Client: The target is vitelline membrane outer layer protein 1-like.

Target sequence: MHRFTSITFSLLVFIGLQVSVQTAGRRFERSIERPFVSLLTVPNGMKWGSWAQREFCPSGTYAAGFSLKVEELSVLSDNTALNAIRLHCISLFKGSGLDELESFVESNVGSWGQWTKIKWCPSGFLKAFQLRVESSQGIRDDTAVNNIRFNCTEGSLLLGDGTDKGEWGDWSSSCQGRGMCGIMTRIEEKLKFGDDTALNDARMFCCD

Starting minibinder: QRPVNPELNAIMQKAFAQYLKENEGDTADAEKDAEFERLLEQAKTDPKAQQRAFILLLQLRQDAEERQQ

The predicted pose of the binder on its target:
Amino acid sequence: MHRFTSITFSLLVFIGLQVSVQTAGRRFERSIERPFVSLLTVPNGMKWGSWAQREFCPSGTYAAGFSLKVEELSVLSDNTALNAIRLHCISLFKGSGLDELESFVESNVGSWGQWTKIKWCPSGFLKAFQLRVESSQGIRDDTAVNNIRFNCTEGSLLLGDGTDKGEWGDWSSSCQGRGMCGIMTRIEEKLKFGDDTALNDARMFCCD
Amino acid sequence: QRPVNPELNAIMQKAFAQYLKENEGDTADAEKDAEFERLLEQAKTDPKAQQRAFILLLQLRQDAEERQQ
């Protein structure tokens, strides 16, 4: 009896650690198509590459935050490239645990770069966005999307952790409906590295 | 104005208790921890406070995870 009790205690501690790590992580959801009520565009996105598949927050959830995948190209020149965007989706209405109340969807992702810290609306959801684009006289291979920023429905401005290179374009329209619920990106595959991609444009979807 | 969701408040309270247990001795966010407790009390009747509490809880967990890495 004493030996079985010791073995059982060790196993329970190990299992408890695994469950704790699992519940602390954010859930990645594969997108299911969802009705949307408006599409947000910006005029300064680049026209090269192909539109990737649109990705939607789970039904009943909305983007309240975002994070970026940023590749540092040169430390000395502070030269970076924005490679991917995550929308961090929350539910205020349905769920049985924290894991069901928060998820994310992401644009097409290359292997290069590091994810930034999540920027959250303190209240409300994302409602509009703006791209910072660096263009070298219109030559496509010299252009980059260097940053993004969002407005929240409750008025906050969320600046991405990209760089200050290039220029901010015009703001998108504001969402119709409750808030931002989906993303698609325009992606150009770079042949030099095989799995390296450039994010050239973005569109956002808004849901009721 | 949407109604308060009491199930969300219960989920947040449980998740905050686990957050404190996992981060015992960490005082880096003591002021925000206290703010969360105030917001959760307001969230019993105020749906805007409910969302602010939820977002603050997500931020607290993210920041604590980053400090442990």

Consultant: All structures and binding outcomes here are computed, not measured.

Client: The first trial makes the binder mutations Ile11His and Gln51Tyr. Ile11 touches target Ser96, Gly97, Leu98 and Leu101; Gln51 meets target Leu92, Ser123 and Gly124. What is the net effect on binding?

Consultant: A large predicted loss, so the starting design remains the reference. His11 hydrogen-bonds to the target's Ser96 backbone but loses Leu101, while Tyr51 adds target Ile90 and Pro122. Polarity at 11 or bulk at 51 could be responsible.

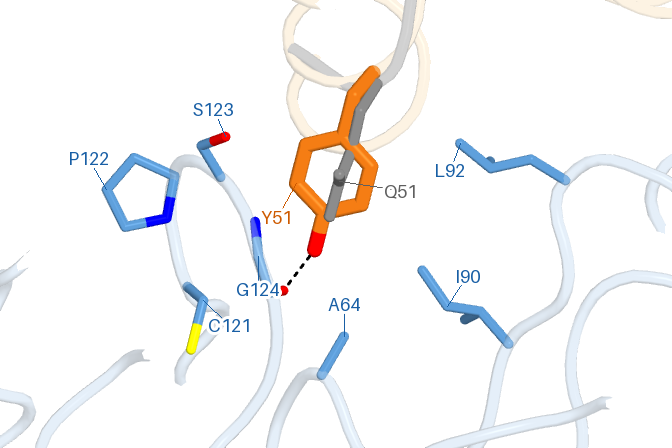
Gln51Tyr near target Ile90, Leu92 and Pro122, with the old side chain gray, the new orange and target residues blue. Throughout, dashed lines are the polar contacts of just the one model drawn; only those that persist from model to model count as bonds in the text.

Client: Would Gln51Met with Gln69Met hurt binding? Gln51 hydrogen-bonds to the target's Gly124 backbone; Gln69 has no lasting contact.

Consultant: No, it should help, and this becomes the reference. Met51 gives up that bond but reaches target Phe125, and binder Arg52 meets target Ser123. Met69 only grazes the target, so nonpolar contact at 51 is the likelier cause.

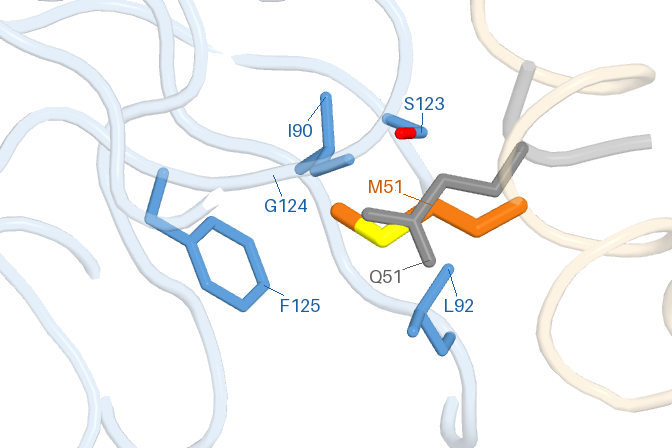
Gln51Met beside target Ser123, Gly124 and Phe125.

Client: How do Asn5Glu and Ile55Lys affect the thermodynamic favourability of binding? Asn5 hydrogen-bonds to the target's Leu92 backbone; Ile55 rests against target Trp120 and Pro122.

Consultant: It is predicted to fall sharply. The binder cannot be placed reliably, so new contacts are unknown. Charge on a nonpolar patch may be costly, but either mutation could be responsible.

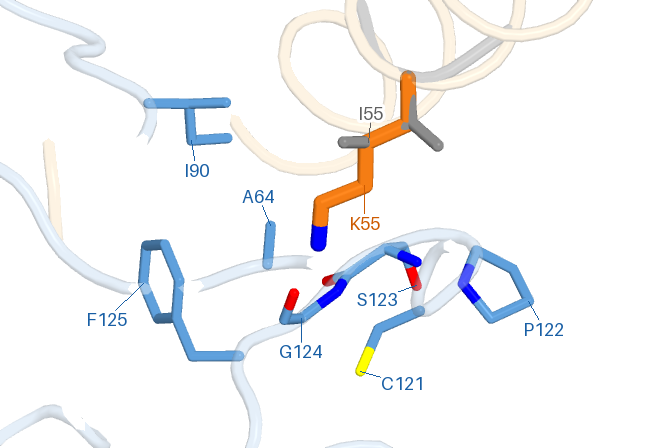
Ile55Lys, overlaid on the earlier pose, near target Ile90 and Pro122.

Client: Do Ile55Ala and Gln62Glu make the association less stable? Ile55 touches target Trp120 and Pro122; Gln62 meets target Lys117 and Ile118.

Consultant: Yes, much less stable in the prediction, again with no dependable placement. Alanine may leave a hydrophobic gap, and Glu62 might repel target Glu102.

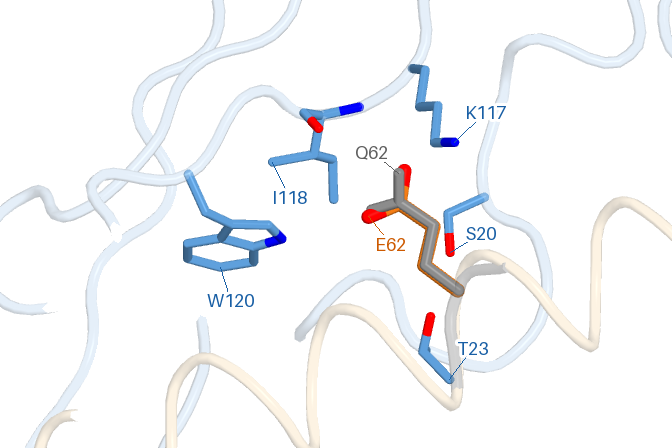
Gln62Glu, overlaid on the earlier pose, near target Lys117, Ile118 and Trp120.

Client: Is complex formation favoured by Arg2Tyr with Met51Ile? Arg2, in the opening loop, touches target Leu92, Phe93 and Arg178; Met51 spans target Ser123 to Phe125.

Consultant: It is predicted to be about unaffected, so the reference stays. Tyr2 keeps those partners without the like-charge pairing, while Ile51 touches target Leu92 and Ser123. Another nonaromatic hydrophobic residue seems acceptable at 51.

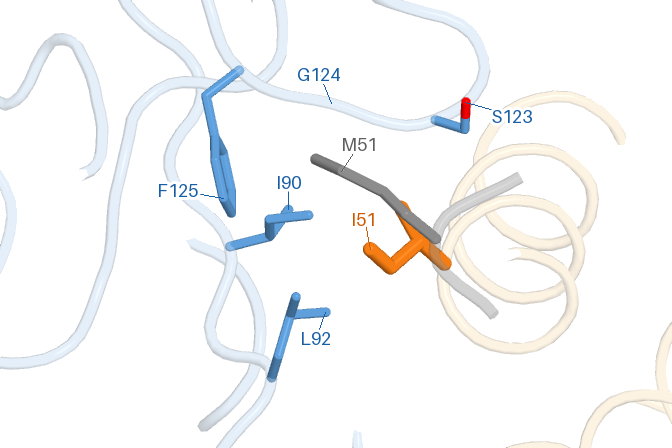
Met51Ile beside target Leu92, Ser123 and Phe125.

Client: Does the binder bind better with Arg2Tyr and Leu8Tyr? Both Arg2 and Leu8, on the first helix, touch target Leu92.

Consultant: No, it is predicted to bind far worse. Tyr2 keeps only target Leu92, while Tyr8 leaves it for Leu101 and the Phe93 backbone. Binder Asn5 and Phe54 also lose target Leu92. Since Tyr2 is tolerated alongside Ile51, the bulkier ring at 8 is the likelier problem.

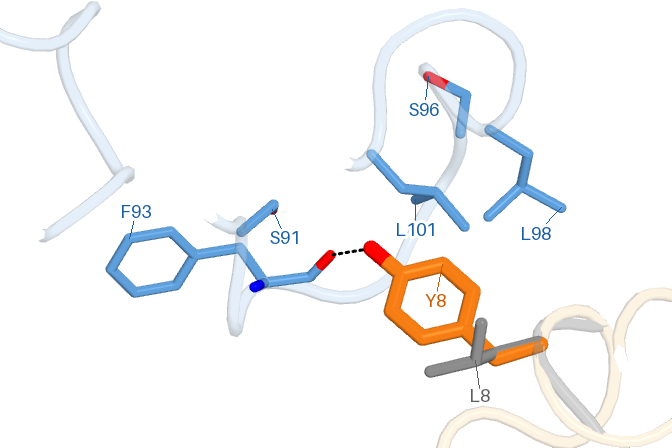
Leu8Tyr near target Phe93 and Leu101, with the old binder overlaid on the new pose.

Client: What is the net effect of Arg2Tyr with Gln59Phe? Arg2 meets target Leu92, Phe93 and Arg178; Gln59, on the third helix, lies against target Trp120.

Consultant: A net loss in predicted binding. Tyr2 loses target Arg178, Phe59 finds no steady partner, and binder Gln62 loses target Lys117. The missing contact with target Trp120 may matter: neighbouring aromatic rings do not necessarily stack.

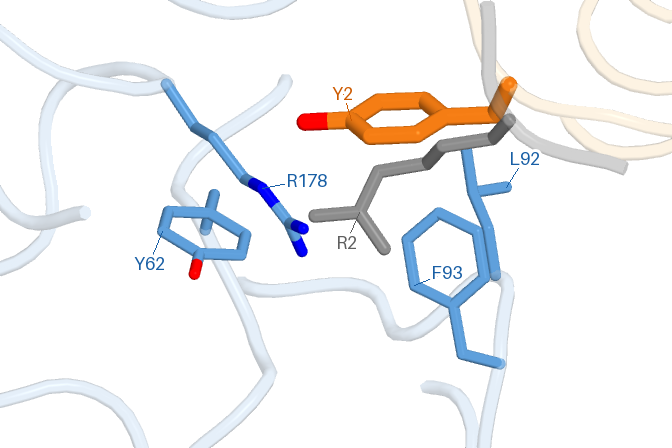
Arg2Tyr beside target Leu92, Phe93 and Arg178.

Client: Would Asn5Trp and Glu65His hurt? Asn5 hydrogen-bonds to target Leu92, and Glu65 to target Gln22 and Thr23.

Consultant: No real effect is expected. Trp5 spreads over target Leu92 to Gly95 and Leu101, but His65 disengages and binder Leu8 loses target Leu92. Gains and losses may cancel.

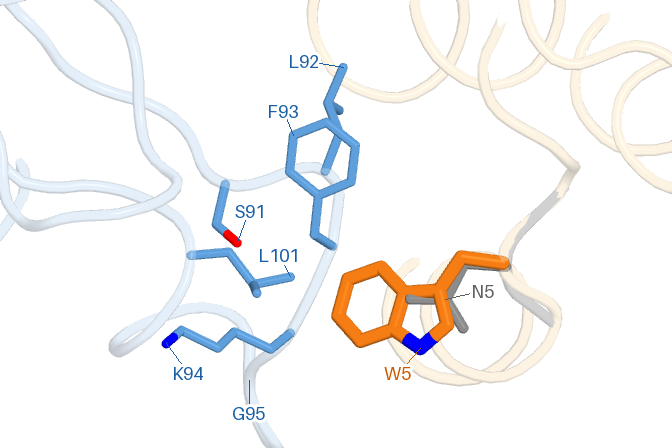
Asn5Trp near target Leu92, Phe93 and Lys94, with the old binder overlaid on the new pose.

Client: How do Arg2Lys and Glu65Asn affect the favourability of binding? Arg2 sits by target Leu92, Phe93 and Arg178; Glu65 bonds to target Gln22 and Thr23.

Consultant: As modelled, hardly at all. Lys2 touches target Phe93 and remains near the positive Arg178, while Asn65 has no stable contact. The hydrogen bonds at 65 appear dispensable.

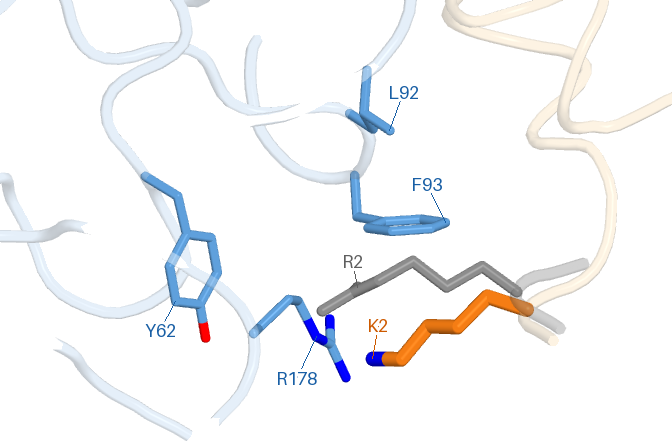
Arg2Lys beside target Phe93 and Arg178.

Client: Does Lys48Asp destabilise the association? Lys48, on the third helix, has no consistent target partner.

Consultant: No, it is predicted to become more stable, and Asp48 joins the reference. It hydrogen-bonds to target Ser123, suggesting that a short acceptor suits this spot. This mutation comes alone, so the gain belongs to it.

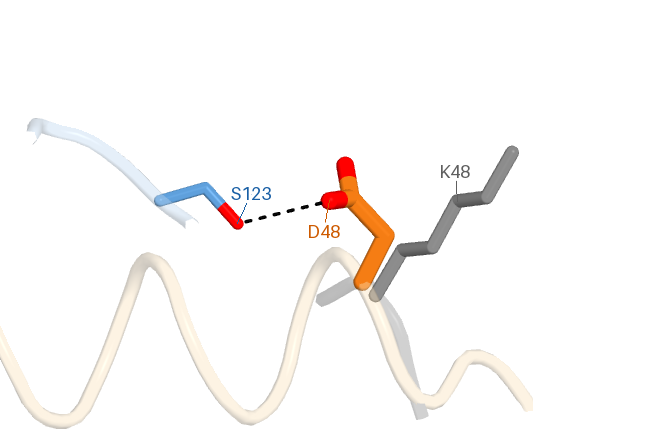
Lys48Asp beside target Ser123.

Client: Is complex formation favoured or disfavoured by Arg61Met and Gln62Ile? Arg61 touches target Leu98, and Gln62 target Ile118.

Consultant: Strongly disfavoured, by prediction. There is no trustworthy pose to explain why, though removing polar groups near target Asp99 and Glu102 may contribute.

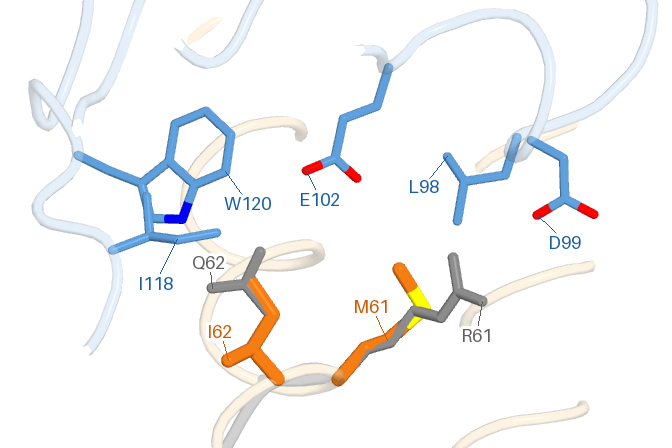
Arg61Met and Gln62Ile, overlaid on the earlier pose, near target Leu98, Asp99, Glu102 and Ile118.

Client: Is binding better with Ala15Gly and Phe54Tyr? Ala15 grazes target Leu98; Phe54 nestles among target Ile90, Leu92, Leu98 and Leu101.

Consultant: No, it is predicted to be worse. Tyr54 hydrogen-bonds to the target's Leu101 backbone but loses Leu98, which Gly15 still brushes. The hydroxyl may suit this greasy patch poorly, and glycine may weaken the first helix.

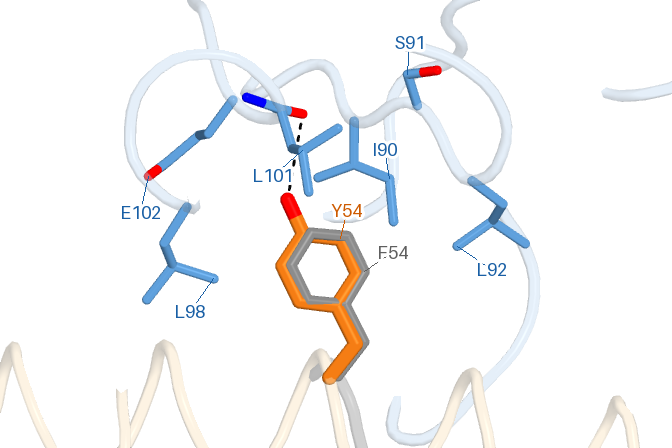
Phe54Tyr among target Ile90, Leu92, Leu98 and Leu101.

Client: What is the net effect of Arg2Ile and Phe54Met? Arg2 now touches target Leu92 and Phe93; Phe54 fills that same greasy patch.

Consultant: Essentially none is predicted. Met54 keeps only target Ile90 and Leu101, while Ile2 adds target Phe125 and Arg178. Methionine may be an adequate substitute, or Ile2 may compensate.

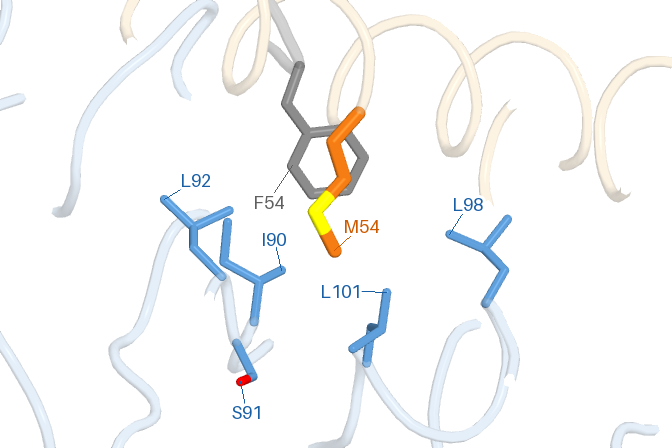
Phe54Met among target Ile90, Leu92, Leu98 and Leu101.

Client: Would Gln62His and Glu66Asp hurt how the binder sticks? Gln62 touches target Ile118; Glu66 skims target Lys117.

Consultant: No, they are predicted to help, and both enter the reference. His62 keeps target Ile118 and hydrogen-bonds to Glu102, while binder Ile55 trades target Pro122 for Ile90, Cys121 and Ser123. Asp66 remains marginal, so His62 is the likelier contributor.

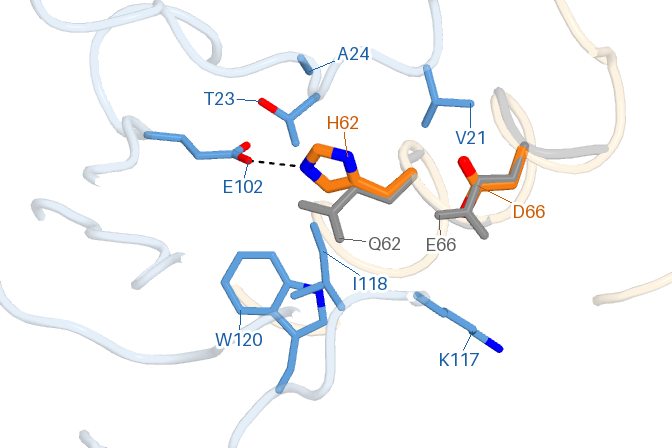
Gln62His and Glu66Asp near target Glu102, Lys117 and Ile118, with the old binder overlaid on the new pose.

Client: How do Leu8Met and Glu65Ile affect the favourability of binding? Leu8 rests on target Leu92; Glu65 now just brushes target Ala24.

Consultant: It is computed to stay about level, so neither is kept. The pose shifts, Met8 only grazes target Ser91 and Leu92, and Ile65 has no steady partner. Flexible methionine may fit where tyrosine does not.

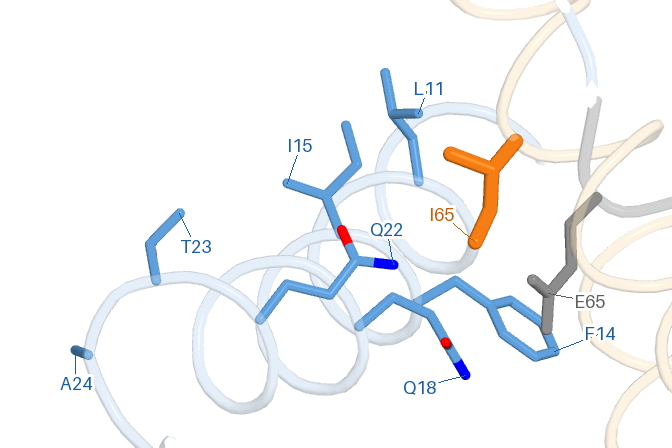
Glu65Ile near target Gln22, Thr23 and Ala24.

Client: Which design is best overall?

Consultant: The one carrying Lys48Asp, Gln51Met, Gln62His, Glu66Asp and Gln69Met. It is predicted to bind far better than the start, with a confidently modelled interface.

Its sequence: QRPVNPELNAIMQKAFAQYLKENEGDTADAEKDAEFERLLEQAKTDPDAQMRAFILLLQLRHDAEDRQM

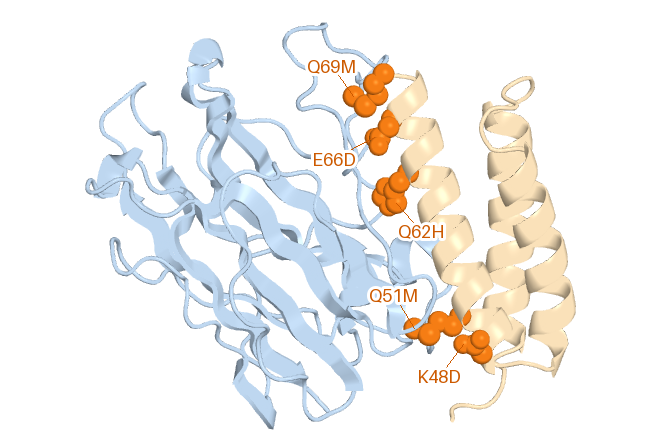
The final complex, with the target pale blue, the binder pale orange and the mutated side chains as orange spheres.

Client: What does this target want from a binder?

Consultant: The predictions favour a nonpolar core: binder Leu8, Ile11 and Phe54 against the target patch around Leu92, Leu98 and Leu101, binder Ile55 and Leu58 against target Trp120, and methionine or perhaps isoleucine at 51. Around it they favour polar partners: binder Asp48 for target Ser123, binder His62 for target Glu102, and binder Arg61 in a salt bridge with target Asp99. Binder positions 2 and 65 look permissive.

They suggest avoiding charge or a small side chain at 55, tyrosine at 8 or 54, phenylalanine at 59, histidine at 11 with tyrosine at 51, and a nonpolar pair at 61 and 62. Each warning comes from paired mutations, so blame on any one residue remains an inference.